# Side-chain changes in an antibody Fv against a cupin type-2 domain-containing protein

The antibody Fv considered here covers a mixed surface on its target, a cupin type-2 domain-containing protein. Strands supply a glutamate, several arginines and exposed valines, while the neighbouring loops and short helices are rich in proline, glycine and other small residues. Charged groups therefore lie close to patches of bare backbone and hydrocarbon.

Target sequence: MPDDQPCRPIALPAASAPPRTKPSNYPEPFFSRMAGREKRPLGDLFGLRNFGVNLTRLVPGGESALLHRHSRQDEFVYILEGEPTLVTDQGEVALSPGHCAGFPAGGVAHQLVNRTGRDVVYLEIGDRTPGDEGSYPHDDLQATLGPDGKWIFTHKDGQPY

Starting Fv: VH: QVQLVQSGAEVKKPGASVKVSCKAFGYYFIYYLIHWVRQAPGQGLEWVGWISPRYDLTNYAQKFQGRVTMTRDTSISTAYMELSRLRSDDTAVYYCARTGYNPRSLAIWGQGTMVTVSS VL: DIQMTQSPSSVSASVGDRVTIACRASESIYDYFNWYQQRPGKAPQLLIYAAIRLQSGVPSRFSGSGSGTDFTLTINSLQPEDFATYYCQQSSDTPWTFGGGTKLEIK

The predicted pose of the binder on its target:
Amino acid sequence: MPDDQPCRPIALPAASAPPRTKPSNYPEPFFSRMAGREKRPLGDLFGLRNFGVNLTRLVPGGESALLHRHSRQDEFVYILEGEPTLVTDQGEVALSPGHCAGFPAGGVAHQLVNRTGRDVVYLEIGDRTPGDEGSYPHDDLQATLGPDGKWIFTHKDGQPY
Amino acid sequence: QVQLVQSGAEVKKPGASVKVSCKAFGYYFIYYLIHWVRQAPGQGLEWVGWISPRYDLTNYAQKFQGRVTMTRDTSISTAYMELSRLRSDDTAVYYCARTGYNPRSLAIWGQGTMVTVSS
Amino acid sequence: DIQMTQSPSSVSASVGDRVTIACRASESIYDYFNWYQQRPGKAPQLLIYAAIRLQSGVPSRFSGSGSGTDFTLTINSLQPEDFATYYCQQSSDTPWTFGGGTKLEIK
């Protein structure tokens, strides 16, 4: 059957990629906190398996994620439009188009926040190393990456949400 | 249930100001933009601007810059739009609307507030 | 400002008909495009977002198509409750702008 043999494009305009329909995997109230974020998965359109690539837009007030770090996965961002604030557990940095930042596993906790009245657009790349954990310095949340590739979220004491 | 409830109809004279309220229910108010859209009688829809309740950020259509002020009170989950130096062509129904999970869409609308400007 | 040109301005149709409404943007807006329904005396309601995606709770007889500059709303098997005015809208750039509307009248 043709649907067992995926036909992937070689190239396409990134802005034509469909946005992700599921807004966030976080439990409430963190799910709602992602309301200002639109992700367009790019890497999946090309069949990339070892890392994700997203074209992500933050409307004014939007956040890329909670302030977080990964135990095993690396992340990288490249700013295309707007002036986000890079927030880390060691300080804040104003970014602008052409700036990039990398976040090795076990490094600083990080997030992008749009505190301006204009949209922010950036490329977001993250690897898919299995066995990853997410930790959140400022929120009662922890995450483990299950063997099925789905995140499991709990309170820091392990209780479910 | 998620809803937006607006203040009642207003009748104003030219040169006055009006302040319309929009109270949010059933969701986390600070994380979604509130847009304001107006509709003159028998006419189409016209975007006025938005407010981000979390950071008190605003963006206004240039046509309204200098006459419109959007504010909010997060303790009561309420957004406000104030329009000053009213003219007869400001007569319209004013809607507040919340963005959807897709932040480039307006998924939840208030019932509208009729503002009539007449001498 | 991005101009949205909507056609036709009105259409009369019978229950069960298929109706198509067109909207054209003055420049490419990709899929930053929405459709709204406004019944008489009521606030608008979101039908379609991101050009083709059906809003939760909207009947499947509604569908959207297009990208870039040319967009279409289709209503299959028109129902009496579909009597309303339909507006297209771009959300690519501020100010957000709406089409002039299409009044759908049921014969």
């Amino acid at each position: 059957m043709p649907d067992d043999q995926p036909c992937r494009p070689i190239a396409l305009p990134a802005a034509s990629a469909p946005p992700r329909t599921k807004p966030s995997n976080y439990p409430e109230p963190f799910f709602s906190r992602m309301a200002g974020r639109e992700k367009r998965p790019l890497g999946d359109l090309f069949g990339l398996r070892n890392f994700g690539v997203n074209l992500t837009r933050l409307v004014p007030g939007g956040e890329s994620a909670l302030l977080h770090r990964h135990s095993r996965q690396d992340e990288f961002v490249y700013i295309l439009e707007g002036e986000p604030t890079l927030v880390t557990d060691q300080g804040e940095v104003a970014l602008s188009p052409g700036h990039c930042a990398g976040f090795p596993a076990g490094g600083v906790a990080h997030q992008l926040v749009n505190r301006t009245g204009r949209d922010v657009v950036y490329l977001e790349i993250g690897d898919r190393t299995p066995g990853d954990e997410g930790s959140y310095p400022h929120d009662d949340l922890q995450a483990t990456l299950g063997p099925d590739g789905k995140w499991i979220f709990t309170h820091k004491d392990g209780q479910p949400y | 249930q998620v809803q937006l409830v607006q203040s009642g109809a207003e009748v104003k004279k030219p040169g006055a100001s009006v302040k319309v309220s929009c109270k949010a229910f059933g969701y986390y108010f600070i994380y979604y933009l509130i847009h304001w859209v107006r509709q003159a009688p028998g006419q189409g829809l016209e975007w006025v601007g938005w407010i981000s309740p979390r950071y008190d950020l605003t963006n206004y259509a240039q046509k309204f810059q200098g006459r419109v002020t959007m504010t909010r009170d997060t303790s009561i989950s309420t957004a406000y739009m104030e329009l000053s130096r009213l003219r007869s062509d400001d007569t319209a129904v004013y809607y507040c609307a919340r963005t959807g999970y897709n932040p480039r869409s307006l998924a939840i609308w208030g019932q509208g507030t009729m503002v009539t400007v007449s001498s | 400002d991005i101009q949205m040109t909507q056609s036709p301005s009105s259409v009369s149709a019978s229950v069960g008909d298929r109706v198509t409404i067109a909207c054209r943007a003055s420049e490419s807006i990709y899929d930053y495009f929405n459709w709204y329904q406004q019944r008489p005396g009521k606030a608008p309601q979101l039908l379609i977002y991101a050009a083709i995606r059906l809003q939760s709770g909207v009947p499947s007889r509604f569908s959207g198509s297009g990208s870039g500059t040319d967009f279409t709303l289709t209503i299959n098997s028109l129902q009496p409750e579909d009597f309303a005015t339909y507006y297209c809208q771009q959300s690519s750039d501020t100010p957000w702008t709406f089409g002039g509307g299409t009044k759908l009248e049921i014969k």

All structures and outcomes below are computed from a structural model, so they are plausible but have not been measured. Binder residues are labelled heavy or light, and numbering is sequential along each chain, without a standard antibody scheme. Each mutant is made from, and compared with, the baseline: the best design up to that point.

## Tyrosine in place of heavy Arg104

Tyrosine in place of heavy Arg104, in CDR-H3, gives a far better predicted binder. The arginine forms a salt bridge with target Asp119, but it also lies against the like charge of target Arg57. Tyrosine keeps a link to Asp119 through a hydrogen bond and rests against target Glu38, Arg57 and Val59. Nearby, light Tyr32 takes over from heavy Asn102 as a hydrogen-bond partner of target Glu38.

The likely explanation is that a neutral ring removes the repulsion and covers more surface, while its hydroxyl still satisfies the aspartate. This mutant becomes the baseline.

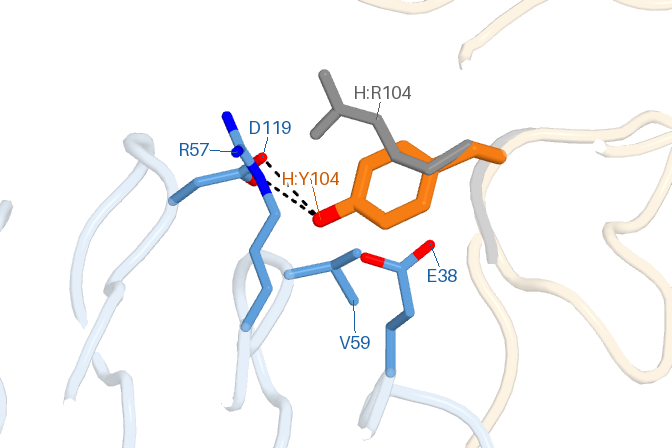
Tyrosine in place of heavy Arg104, with the old side chain in gray, the new one in orange, and target Glu38, Arg57, Val59 and Asp119 in blue. Here and below, any dashes link polar atoms that lie close in one sampled model; only those that persist from model to model count as bonds in the text.

## Proline in place of heavy Tyr28

In CDR-H1, proline in place of heavy Tyr28 is predicted to be tolerated. The tyrosine lies against Pro29 and Ser32 in a target helix, whereas proline reaches only Ser32. Meanwhile, heavy Tyr32 gains contact with that serine, including a hydrogen bond, which may offset the loss. With no clear advantage, the change is not carried forward.

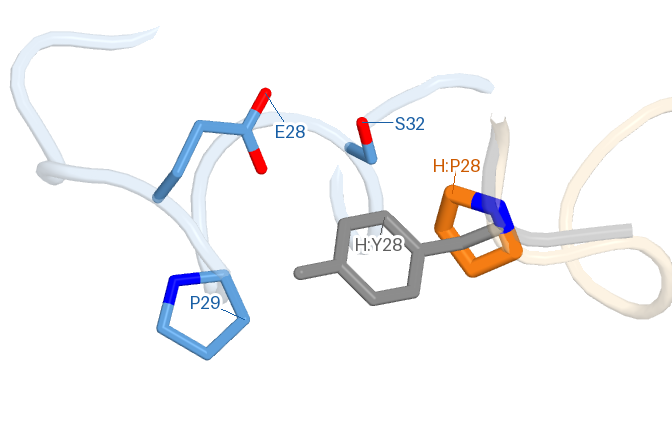
Proline in place of heavy Tyr28, beside target Glu28, Pro29 and Ser32.

## Aspartate in place of heavy Leu57

With aspartate in place of heavy Leu57, in CDR-H2, predicted affinity is lower. Leucine sits against target Thr116, but aspartate only grazes the target loop from Arg115 to Gly117. Heavy Trp50 also loses its contact with target Gly117.

A carboxylate is costly to withdraw from water, and this one forms no compensating salt bridge, even with target Arg115 nearby. A nonpolar side chain seems to suit the site better, and leucine stays.

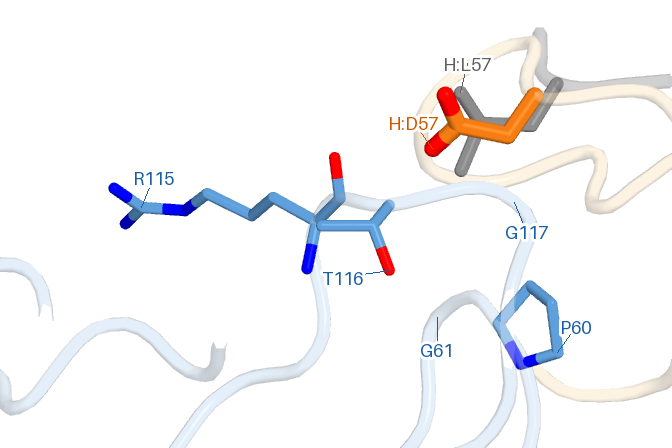
Aspartate in place of heavy Leu57, with target Pro60, Gly61, Arg115, Thr116 and Gly117.

## Phenylalanine in place of heavy Tyr55

Phenylalanine in place of heavy Tyr55, also in CDR-H2, is predicted to be advantageous. Both rings touch target Gly61, Val113 and Arg115, so the new contacts arise among the neighbours. Heavy Arg54 gains a hydrogen bond to the backbone of target Gly61, and heavy Leu57 now meets target Pro60.

Removing the hydroxyl may let the loop settle more snugly while preserving the ring's contacts. The change joins heavy Tyr104 in the baseline.

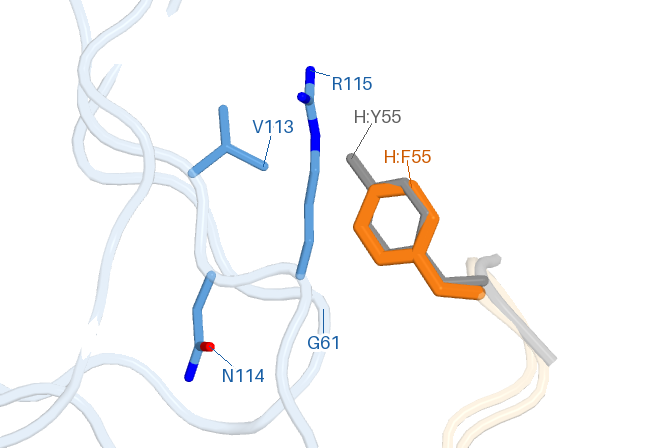
Phenylalanine in place of heavy Tyr55, near target Gly61, Val113, Asn114 and Arg115.

## Aspartate in place of heavy Tyr31

Aspartate in place of heavy Tyr31, in CDR-H1, is predicted to be severely damaging. The tyrosine rests on target Ser32 and Arg33. In the mutant the Fv adopts a different pose, in which the aspartate touches target Pro29 and makes a backbone hydrogen bond with target Ser32.

An acid might seem a natural partner for target Arg33, yet no salt bridge appears. The ring probably helps to position the Fv on this helix, although the altered pose makes it hard to blame any single contact. Tyrosine is retained.

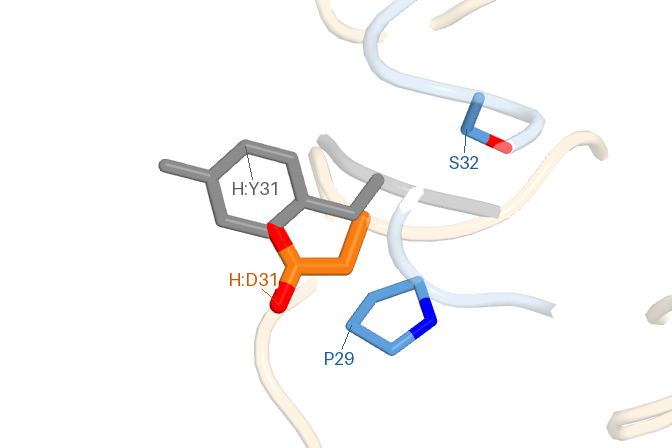
Aspartate in place of heavy Tyr31, with the old binder laid onto the new pose and target Pro29 and Ser32 drawn.

## Phenylalanine in place of heavy Pro103

The mutant with phenylalanine in place of heavy Pro103, in CDR-H3, is a much poorer predicted binder. Proline touches target Val59, and phenylalanine keeps that contact while extending to target Ala35 and Gly36. However, heavy Leu33 parts from Val59, and heavy Ser52 loses its hold on target Pro60, including a hydrogen bond to the backbone.

The bulky ring may wedge its neighbours away from the target, and the loop may also miss the rigidity of proline. A side chain can thus reach further at the expense of the interface as a whole. The baseline keeps proline.

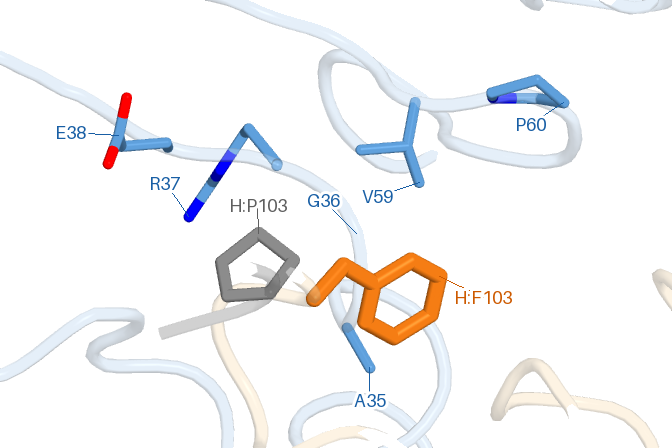
Phenylalanine in place of heavy Pro103, with target Ala35 to Glu38, Val59 and Pro60.

## Methionine in place of heavy Tyr32

Predicted affinity is essentially unchanged with methionine in place of heavy Tyr32, in CDR-H1. Either side chain touches target Ala35, and a flexible thioether appears to cover this small nonpolar residue adequately. Light Arg53 gains a contact with target Pro19, without evident benefit. The baseline stands.

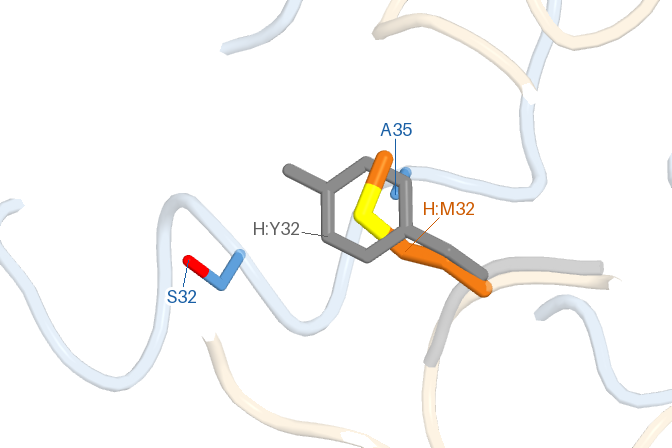
Methionine in place of heavy Tyr32, next to target Ser32 and Ala35.

## Histidine in place of light Arg53

Histidine in place of light Arg53, in CDR-L2, is predicted to be harmless. Arginine donates a hydrogen bond to the backbone of target Pro19 and leans on target Thr21. The shorter histidine keeps only the threonine contact, while heavy Pro103 gains one with target Gly36. The lost hydrogen bond may be worth little, or the gain elsewhere may balance it. The change is not adopted.

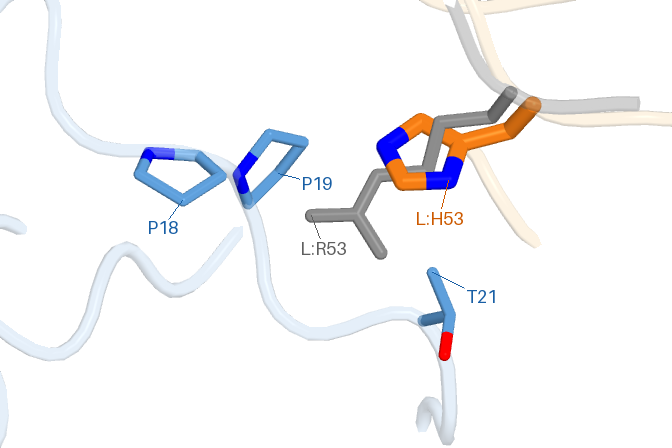
Histidine in place of light Arg53, alongside target Pro18, Pro19 and Thr21.

## Phenylalanine in place of heavy Tyr32

With phenylalanine in place of heavy Tyr32, predicted affinity is higher. The new ring keeps the contact with target Ala35 and also meets target Ser32, which gains a hydrogen bond with heavy Tyr101. Further away, light Arg53 settles against target Pro19, and light Tyr32 no longer presses on target Arg57.

Methionine also lacks a hydroxyl and also brings the Pro19 contact, yet it is neutral. The benefit therefore seems to lie in how a flat, wholly nonpolar ring fits beside target Ser32. Heavy Phe32 enters the baseline.

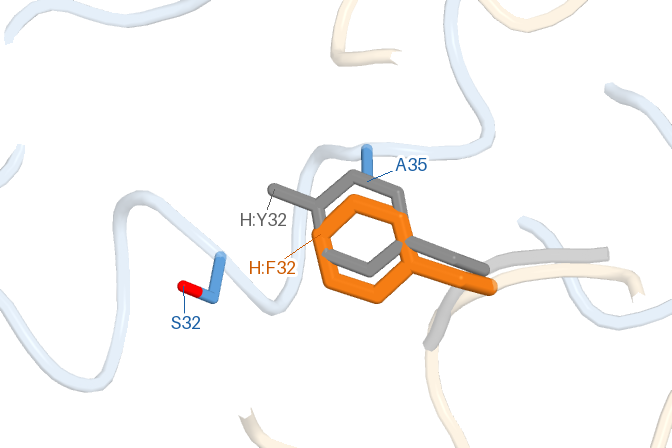
Phenylalanine in place of heavy Tyr32, next to target Ser32 and Ala35.

## Tryptophan in place of heavy Tyr28

Tryptophan in place of heavy Tyr28 makes neither a better nor a poorer predicted binder. The larger ring preserves the contacts with target Pro29 and Ser32 and extends to target Glu28. Since proline is also tolerated here, the area covered at this position appears to matter little. Tyrosine remains.

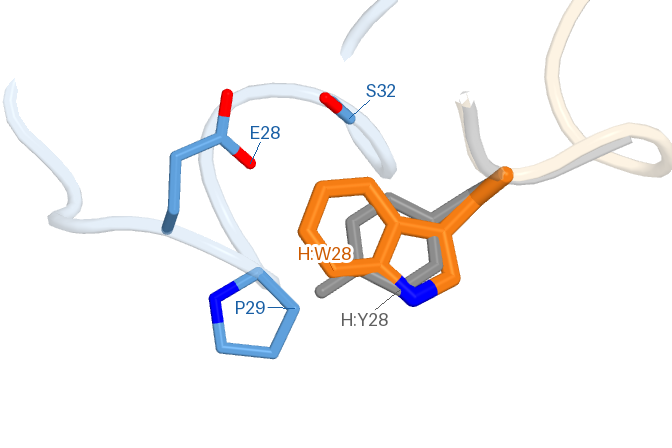
Tryptophan in place of heavy Tyr28, beside target Glu28, Pro29 and Ser32.

## Threonine in place of heavy Phe55

Threonine in place of heavy Phe55 is predicted to be very harmful. Phenylalanine spans target Gly61, Val113 and Arg115, but the mutant cannot be placed reliably on the target, so its contacts are unknown. A short, branched, polar side chain probably cannot cover the patch that both aromatic residues occupy. Phenylalanine is kept.

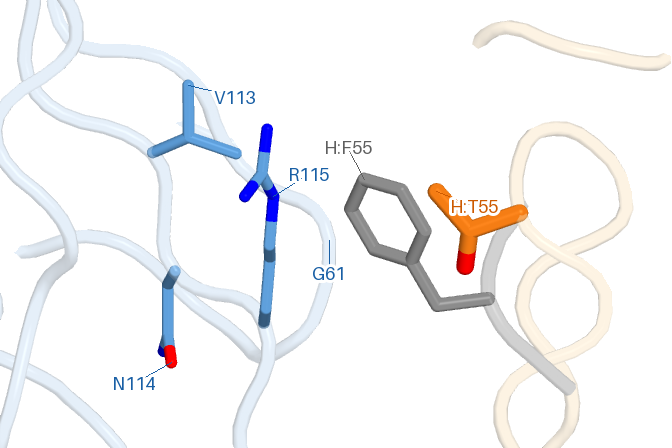
Threonine in place of heavy Phe55, with target Gly61, Val113, Asn114 and Arg115.

## Tyrosine in place of heavy Arg54

With tyrosine in place of heavy Arg54, in CDR-H2, predicted affinity is far lower. Although it sits near the positive charge of target Arg33, the arginine forms a salt bridge with target Glu63 and a hydrogen bond to the backbone of target Gly61. Tyrosine merely brushes these residues. Heavy Leu57 also loses contact with target Arg115, and light Arg53 lies less closely against target Pro19.

The same substitution is helpful at heavy position 104, where the ring finds a surface and a hydrogen-bond partner. Here it finds neither, and relief from repulsion apparently cannot repay the lost polar interactions. Arginine stays.

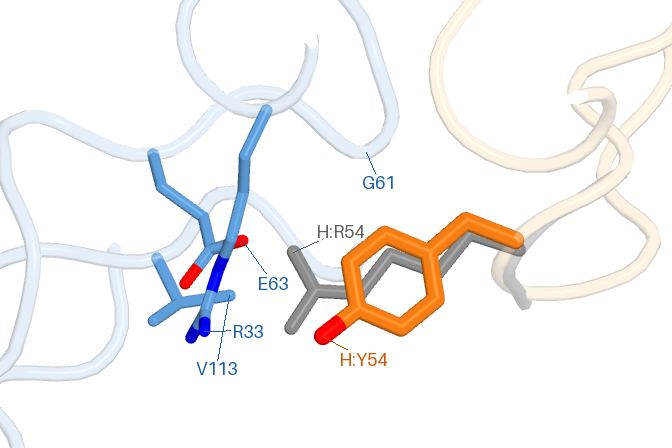
Tyrosine in place of heavy Arg54, near target Arg33, Gly61, Glu63 and Val113.

## Valine in place of heavy Trp50

Valine in place of heavy Trp50, in CDR-H2, is predicted to be tolerated. Tryptophan touches target Pro60 and Gly117, whereas valine makes no consistent contact with the target. The contacts do not explain why so large a ring can be spared. The baseline is left as it is.

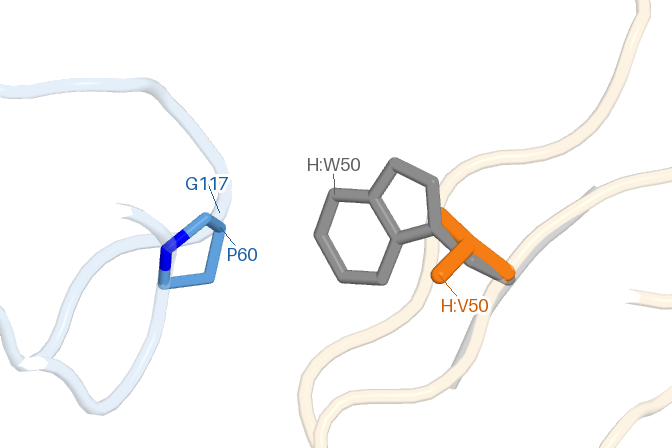
Valine in place of heavy Trp50, with target Pro60 and Gly117.

## Glutamine in place of heavy Tyr31

Glutamine in place of heavy Tyr31 yields a much poorer predicted binder. It keeps the tyrosine's contact with target Arg33 but not that with target Ser32. The losses spread: heavy Phe32 also leaves that serine, heavy Ser52 loses its hydrogen bond to the backbone of target Pro60, and heavy Leu57 parts from the same proline.

Because neutral glutamine and charged aspartate are both very damaging, charge alone is an unlikely cause. The aromatic ring more probably steadies the way CDR-H1 and CDR-H2 meet the target. The baseline retains tyrosine.

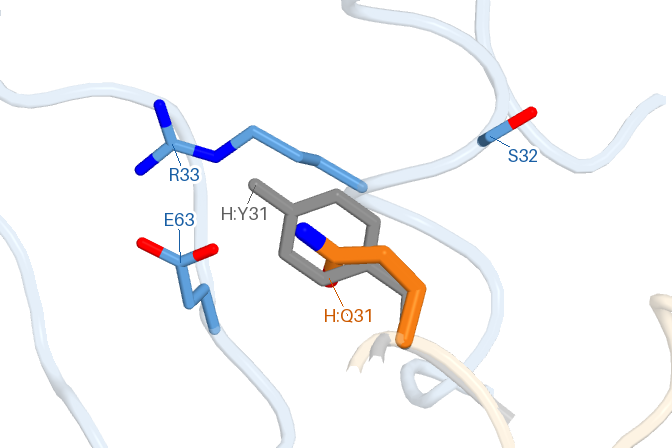
Glutamine in place of heavy Tyr31, near target Ser32, Arg33 and Glu63.

## Asparagine in place of light Arg53

Asparagine in place of light Arg53 leaves predicted affinity about level. The arginine's interactions with target Pro19 disappear, including the backbone hydrogen bond, and asparagine scarcely reaches target Thr21. No new contact compensates, which suggests, together with the histidine mutant, that this position contributes little. The change is set aside.

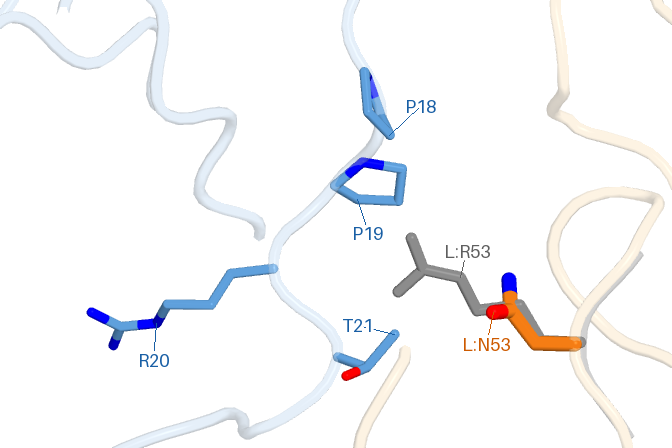
Asparagine in place of light Arg53, alongside target Pro18, Pro19, Arg20 and Thr21.

## Asparagine in place of light Tyr30

In CDR-L1, asparagine in place of light Tyr30 is predicted to be harmless. Tyrosine rests on target Ala15, which asparagine only skims, so this small nonpolar contact appears dispensable. The baseline does not change.

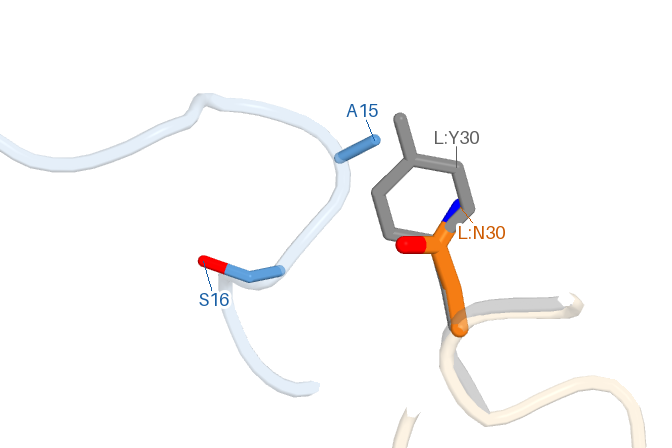
Asparagine in place of light Tyr30, beside target Ala15 and Ser16.

## The resulting design and the target's preferences

The best design of the series has phenylalanine in place of heavy Tyr32, phenylalanine in place of heavy Tyr55 and tyrosine in place of heavy Arg104. It is a far better predicted binder than the starting Fv, and its interface is modelled with confidence.

Final Fv: VH: QVQLVQSGAEVKKPGASVKVSCKAFGYYFIYFLIHWVRQAPGQGLEWVGWISPRFDLTNYAQKFQGRVTMTRDTSISTAYMELSRLRSDDTAVYYCARTGYNPYSLAIWGQGTMVTVSS VL: DIQMTQSPSSVSASVGDRVTIACRASESIYDYFNWYQQRPGKAPQLLIYAAIRLQSGVPSRFSGSGSGTDFTLTINSLQPEDFATYYCQQSSDTPWTFGGGTKLEIK

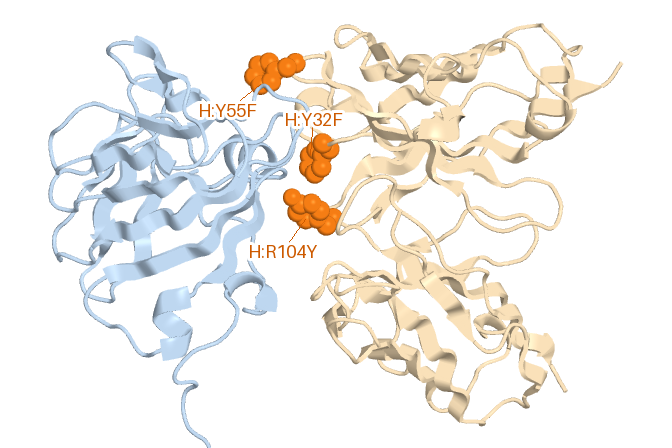
The whole final complex, with the target in pale blue, the binder in pale orange and the side chains that differ from the start as orange spheres.

Among the positions varied, the predictions put the weight of the interface on the heavy chain. In CDR-H3 they favor tyrosine at 104, lying across target Glu38, Arg57 and Val59 and hydrogen bonding to target Asp119, with a compact proline at 103. In CDR-H2 they favor arginine at 54 to pair with target Glu63, phenylalanine at 55 to cover target Gly61, Val113 and Arg115, and nonpolar leucine at 57. In CDR-H1 they favor tyrosine at 31 and phenylalanine at 32, both against target Ser32.

Heavy positions 28 and 50 and light positions 30 and 53 accept the replacements tried, with little predicted effect. Light Asp31 and Tyr32 make polar contacts with the target's charged strand residues, but neither is varied, so their importance remains open.

The predictions argue against smaller polar residues at heavy 31 and 55, an acid at heavy 57, a bulky ring at heavy 103, and giving up the salt bridge at heavy 54. Overall, they favor aromatic rings where the target offers a surface to lie on, and charge where a well-placed partner outweighs any repulsion nearby.